# A helical minibinder against a SKP1 family protein

The starting design is a 79-residue minibinder whose four helices all touch a largely helical surface of its target, a SKP1 component POZ domain-containing protein from Caenorhabditis.

Starting design: MRRPLLAAALIARLLARAGYEPPEEPSEEEDEEMWDIVEEVVAERSGEDSALMELIRELRREARPDDRAFRRLFRRFFR

Target, possibly one domain of the full protein: MTICEIKLKFPNSPEPVVLKDKETIKKIPVILRAINIHNIDCETTDTIVKDPIEIPFPFETGQFFFDNILKYKRPAEPLKTKVTEYKEASEKSIEQLKEYMEIAEFMECDDFMRSIAFVLAKKFDKKTDAQIVPHFPASSV

Predicted structure:
């Protein structure tokens, strides 16, 4: 079994975090492209990337993303899917979920992004207009 | 926060309330139908003069036909 170690640097963490799980690495296009810049296939060659990949999100946001990236699949039937299929996300605030969508876009992980978007949309079902509109501030010009 | 991502989630939910299932690769005509349905749902919920309607119309203007990035993002949320 080949070794794969990728360092991730979060702005609020003093030390880089080491990502070793090959299944997770294979699911994240941004990380795969960073490895392929060195022309290394982590399936066949021991891969230790010394230069950390900068992740411009809080560590806690990255932790949630990596904890759930493998198990969250986009809703096959969004009209019939229950929010309890995404229990960990369903317990988060709208502000946390917004950040999870942002890291999913950064990482180019569509299934995770759509999973979070589903949960976020369900939270809007229970909100008044006054509670919804402030989440969409006007664009700065 | 990236405004298009959050907007896509809101709009997807409003369409779901109307029972609308968008096509996988919608035409410009189908995009306009989607927006018309969203505005109908908001008009019923909140009225034509509501802050939510103002938001929806602003988002509709931002999703101009030549904004391929915004349209591509929309497609990811419906399929």
């Amino acid at each position: 079994m080949t070794i794969c170690e990728i360092k991730l640097k979060f702005p609020n963490s003093p030390e880089p975090v080491v990502l070793k799980d090959k299944e997770t690495i294979k699911k994240i296009p941004v990380i795969l492209r960073a490895i392929n810049i060195h022309n290394i296939d982590c399936e066949t060659t021991d891969t230790i990337v010394k230069d950390p990949i900068e992740i411009p999100f809080p560590f806690e946001t990255g932790q949630f993303f990596f904890d759930n990236i493998l198990k969250y699949k986009r809703p096959a039937e969004p009209l019939k899917t229950k929010v309890t299929e995404y229990k960990e996300a369903s317990e988060k605030s709208i502000e946390q979920l917004k950040e999870y969508m942002e890291i999913a876009e950064f990482m180019e992980c569509d299934d995770f992004m759509r999973s979070i978007a589903f949960v976020l949309a369900k939270k809007f079902d229970k909100k008044t207009d006054a509670q919804i509109v402030p989440h969409f501030p006007a664009s700065s010009v | 926060m990236r405004r298009p991502l959050l907007a896509a989630a809101l709009i997807a939910r409003l369409l779901a309330r109307a029972g609308y299932e968008p096509p996988e690769e919608p035409s410009e005509e189908e995009d306009e139908e989607m927006w018309d349905i969203v505005e109908e749902v908001v008009a019923e919920r909140s009225g034509e003069d509501s802050a939510l309607m103002e938001l929806i119309r602003e988002l509709r203007r931002e999703a101009r036909p030549d904004d391929r990035a915004f349209r591509r993002l929309f497609r990811r949320f419906f399929r």

The binder's Leu5, Leu6 and Leu10, on helix 1, cover a nonpolar stretch that includes the target's Met101, Phe124 and Phe136. Helix 2 brings Arg45 and Ser46 to the target's Asp129, helix 3 lays Leu55 against the target's Val133 and Phe136, and helix 4 sits by the target's Asp110, Met113 and Arg114.

All structures and changes in binding here come from computation, not measurement. Each mutation is made in the working design, the best binder so far.

## Helices 2 and 3 and the target's Asp129 region

Glu58→Asn, in helix 3, is predicted to be harmless but brings no gain. The glutamate only grazes the target's Ala138 and the asparagine finds no lasting partner, so little seems to be at stake. The working design stays as it is.

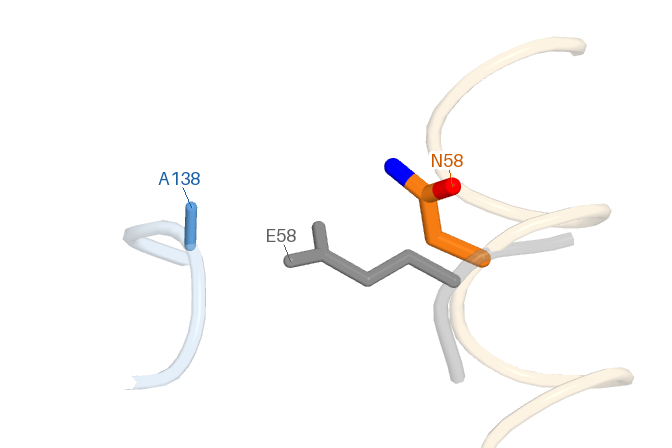
Glu58→Asn near the target's Ala138, with the old side chain gray, the new one orange and target residues blue. These views use one predicted model apiece and draw its polar contacts as dashes; only those that persist from model to model count as bonds in the text.

Ser46→Ile, in helix 2, is inferior by the score. Serine hydrogen bonds to the target's Asp129, whereas the isoleucine design cannot be placed reliably. A bulkier side chain with no hydroxyl probably makes a poor neighbor for that carboxylate.

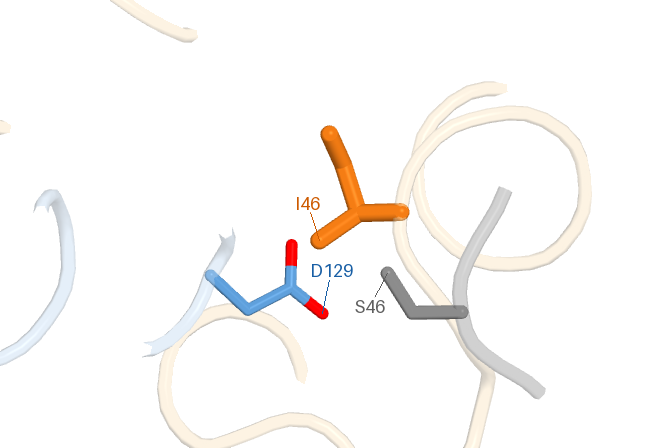
Ser46→Ile, laid onto the earlier pose, beside the target's Asp129.

In helix 3, Leu55→Phe is predicted to be harmful. Leucine rests against the target's Val133 and Phe136, and with phenylalanine the binder's position becomes uncertain. Both residues are hydrophobic, which suggests a problem of size or shape.

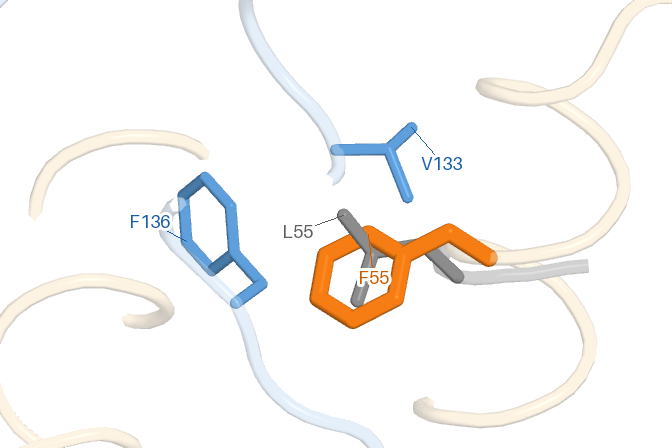
Leu55→Phe with the target's Val133 and Phe136.

Arg45→Gly gives an inferior design by the score. The arginine forms a salt bridge with the target's Asp129 and a hydrogen bond to its Lys127 backbone. Glycine has no side chain for either job and may also loosen helix 2; no dependable pose emerges.

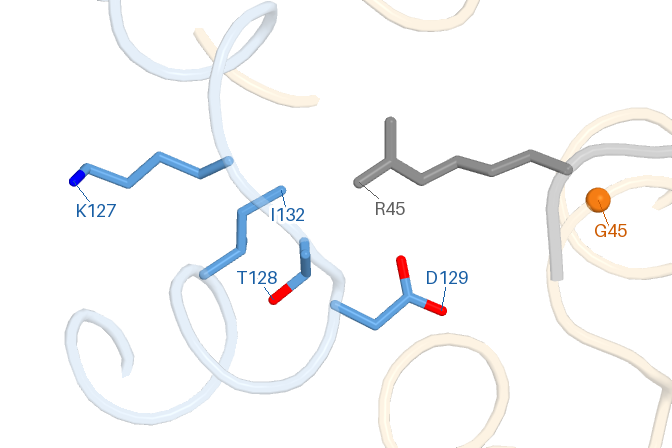
Arg45→Gly with the target's Lys127, Thr128, Asp129 and Ile132.

## Helix 1 near the target's Ala121

Arg13→Trp is predicted to be helpful and enters the working design. The arginine lies against the target's Ala121 and pairs with its Asp125, but also sits near its positive Lys122. Tryptophan keeps the packing, hydrogen bonds to Asp125, and reaches the target's Phe124 and Ile132. More buried nonpolar surface and less repulsion plausibly outweigh the lost salt bridge and some lost packing by the binder's Leu6.

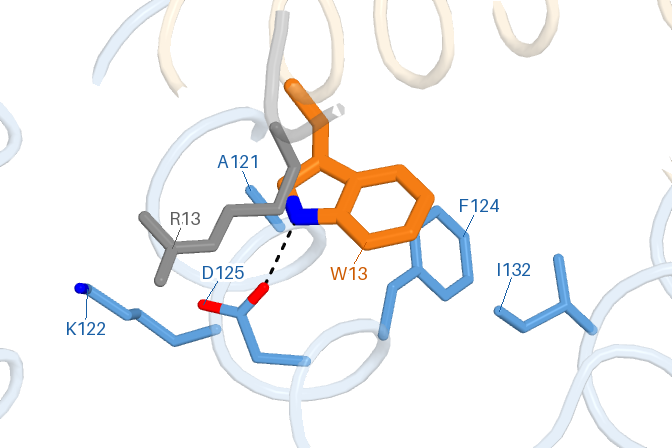
Arg13→Trp among the target's Ala121, Lys122, Phe124, Asp125 and Ile132.

## Helices 4 and 2 and their acidic neighbors

By the score, Leu73→Asn in helix 4 makes little difference, and it is not kept. A glancing contact with the target's Glu105 becomes a hydrogen bond. Such a bond may only repay the cost of taking polar groups away from water.

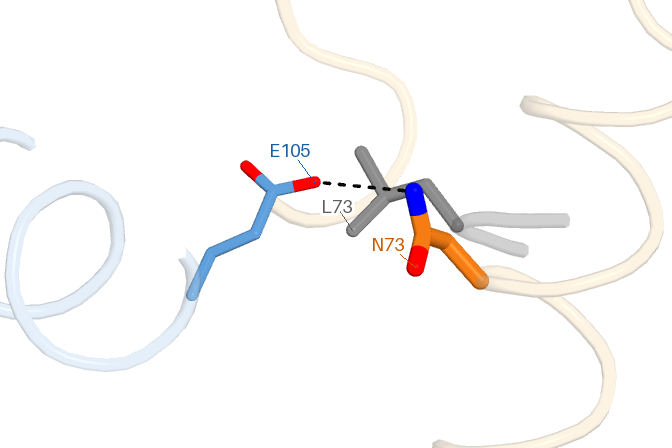
Leu73→Asn beside the target's Glu105.

Arg45→Pro is predicted to be very harmful. It removes the side chain that holds the target's Lys127 backbone and Asp129, and leaves no trustworthy pose. Proline also lacks the amide hydrogen that a helix uses, so it may distort helix 2.

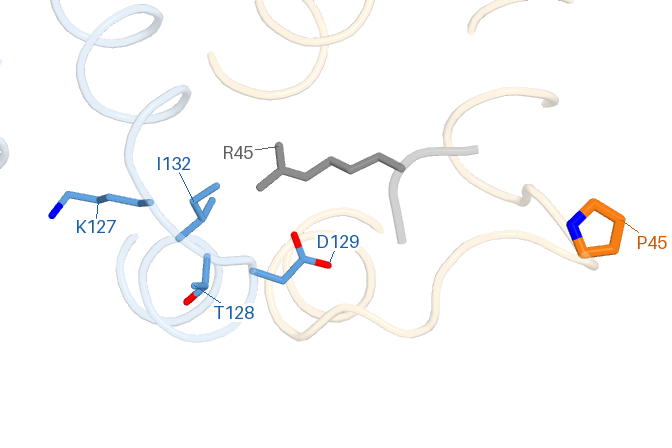
Arg45→Pro, laid onto the earlier pose, with the target's Lys127, Thr128, Asp129 and Ile132.

The Arg45→Ile design is far inferior by the score, and its placement is unresolved. Isoleucine fits a helix better than glycine or proline, yet cannot make arginine's salt bridge or hydrogen bond. Losing those links is the simplest explanation common to all three.

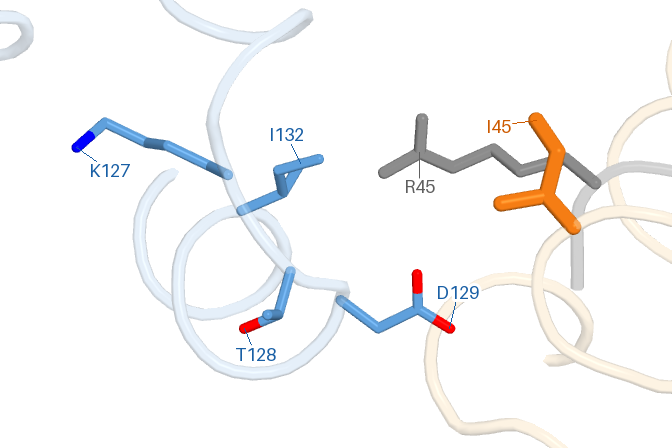
Arg45→Ile with the target's Lys127, Thr128, Asp129 and Ile132.

## Charged positions on helix 1 and the tail

Arg17→Glu, in helix 1, is superior by the score and joins Trp13 in the working design. The local contacts do not explain this, since a salt bridge with the target's Asp125 gives way to two neighboring negative charges. Changes elsewhere may compensate: the binder's Arg2 now meets the target's Phe136, and its Arg3 bonds to the target's Glu95 and His135 backbone, although its Leu6 and Phe77 give up contacts.

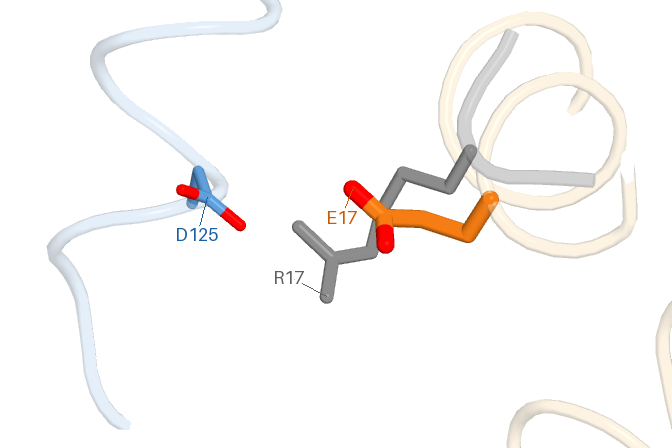
Arg17→Glu beside the target's Asp125.

At the binder's C-terminus, Arg79→Gly is predicted to be harmful. Backbone hydrogen bonds to the target's Arg74 and Arg114 dwindle to a faint touch on Arg114, while contacts around helix 1 rearrange. Glycine's flexibility may leave the tail too mobile to hold those bonds.

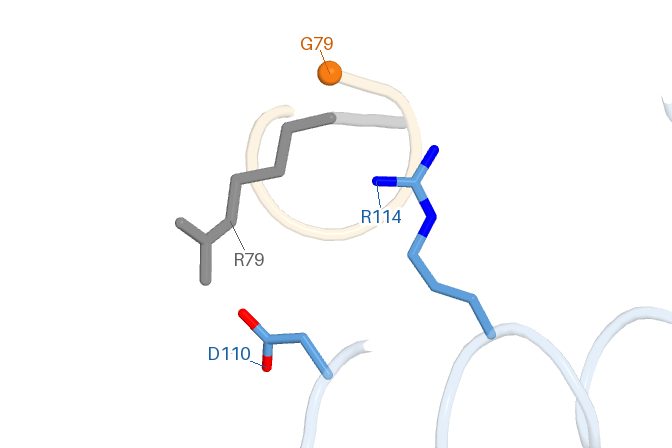
Arg79→Gly with the target's Asp110 and Arg114.

## Helices 1 and 2 across the target's Phe124 region

Leu6→Ile proves inferior by the score. In the working design, leucine nestles among the target's Leu120, Phe124, His135 and Phe136. Isoleucine keeps only Phe136 from that group and picks up the target's Lys98. The two side chains are isomers, so branching nearer the backbone probably spoils the fit.

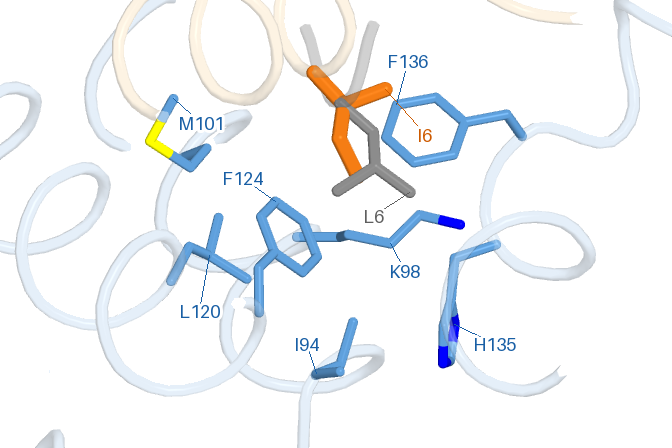
Leu6→Ile among target residues including Lys98, Leu120, Phe124, His135 and Phe136.

Trp13→Tyr is predicted to be strongly harmful. Tryptophan spans the target's Ala121, Phe124, Asp125 and Ile132, while the tyrosine design has no convincing pose. An aromatic ring alone appears insufficient, and the broader indole may be what this patch needs.

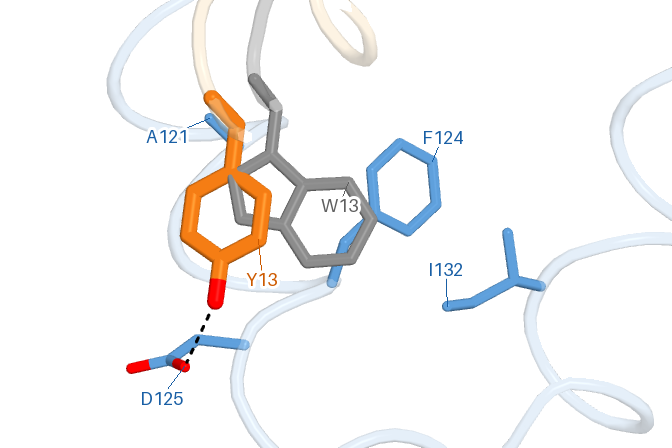
Trp13→Tyr with the target's Ala121, Phe124, Asp125 and Ile132.

Arg45→Pro, now made with Glu17 present, is inferior by the score. The links to the target's Lys127 and Asp129 disappear, and proline finds no steady partner. The binder shifts, bringing its Met1 onto the target's Lys98, Met101 and Glu102, but these new contacts apparently do not cover the loss.

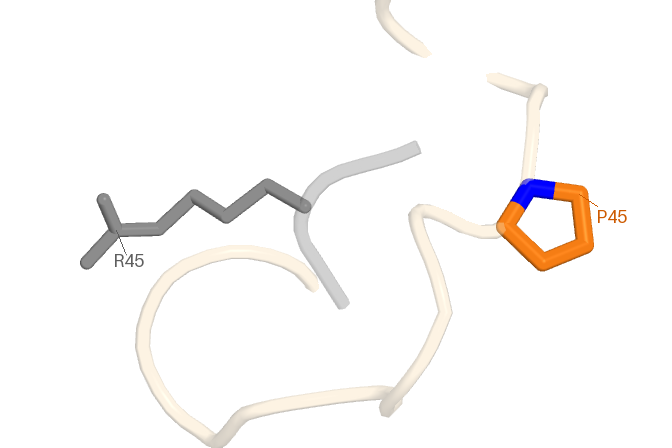
Arg45→Pro, with the old binder laid onto the new pose and no target residue near enough to draw.

Leu10→Tyr is predicted to be very helpful, and the working design takes it up. Both side chains lie against the target's Phe124 and Phe136, so the gain may come from a better fit of one ring among others. The binder's N-terminus also rearranges: Met1 meets the target's Lys98, Arg2 trades the target's Phe136 for its Glu102 and Glu105, and Arg3 leaves the target's Glu95. These shifts may contribute too.

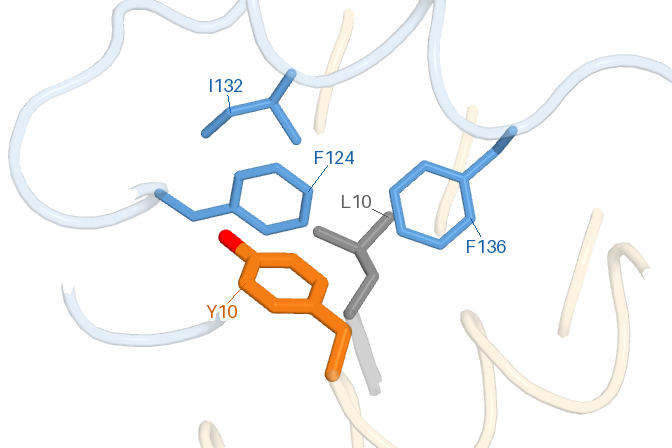
Leu10→Tyr with the target's Phe124, Ile132 and Phe136.

## The margins of the interface

In helix 3, Leu59→Ile is superior by the score and is carried forward. Leucine has no persistent target contact, and isoleucine merely brushes the target's Phe136, so the benefit may be indirect. The binder's Leu6 gains packing against the target's Lys98 and Met101, and its Leu52 gains a backbone hydrogen bond to the target's Asp129, though its Trp13 loses the hydrogen bond to the target's Asp125.

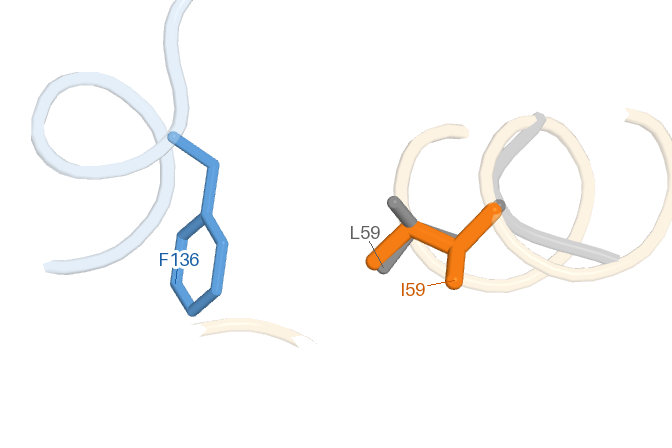
Leu59→Ile near the target's Phe136.

Phe78→Tyr, in helix 4, is predicted to be harmful. Either ring only skims the target's Arg114, so the contacts leave the cost of the added hydroxyl unexplained.

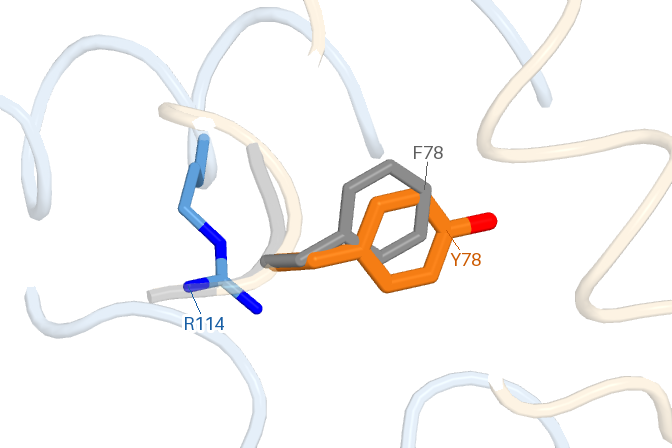
Phe78→Tyr near the target's Arg114.

Val38→Leu, in helix 2, comes out inferior by the score. Neither residue holds a contact with the target, but the larger one may disturb packing between the binder's helices. Elsewhere, the binder's Tyr10 and Trp13 gain contacts, while its Leu6 leaves the target's Phe124 and its Leu52 and Arg76 lose hydrogen bonds.

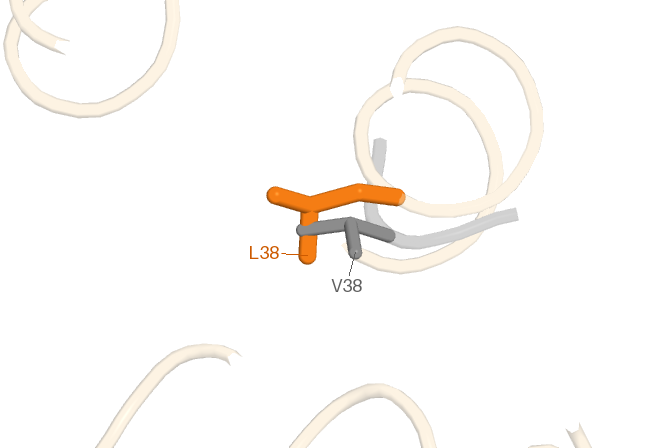
Val38→Leu, with no target residue near enough to draw.

## The whole interface

The best design combines Arg13→Trp, Arg17→Glu, Leu10→Tyr and Leu59→Ile. It is far superior to the start by the score, and its interface is predicted with confidence.

Its sequence: MRRPLLAAAYIAWLLAEAGYEPPEEPSEEEDEEMWDIVEEVVAERSGEDSALMELIREIRREARPDDRAFRRLFRRFFR

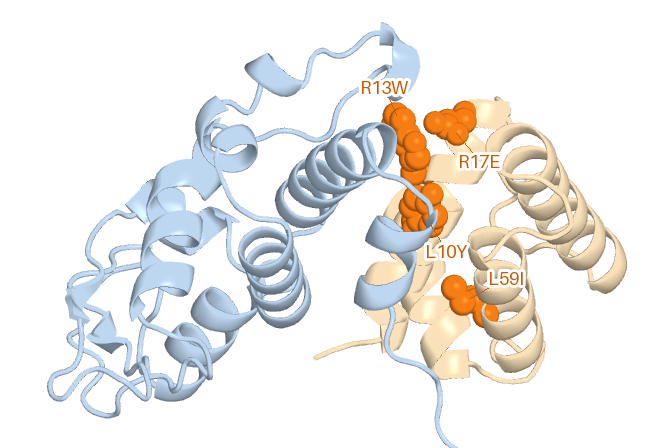
The final complex, with the target pale blue, the binder pale orange and side chains that differ from the start as orange spheres.

The predictions favor a helix 1 that covers the target's nonpolar surface with particular shapes: leucine at binder position 6, tyrosine at 10 against the target's Phe124 and Phe136, and tryptophan at 13, which ends up on the target's Phe118, Ala121 and Lys122. On helix 3 they favor leucine at 55 and isoleucine at 59. They also prefer glutamate to arginine at 17, though direct contacts explain little at 17 or 59.

The target's acidic patch calls for polar partners: the binder's Ser46 for Asp129, and its Arg45, which pairs with Asp129 at the start and Asp125 in the best design. On helix 4, the untested Arg76 and Phe77 hold the region around the target's Asp110 and Met113.

The predictions argue against removing the polar side chains at binder positions 45 and 46, ending the tail in glycine, and assuming that a similar residue will do. Isoleucine at 6, tyrosine at 13 or 78, leucine at 38 and phenylalanine at 55 all look conservative, yet each is predicted to be harmful.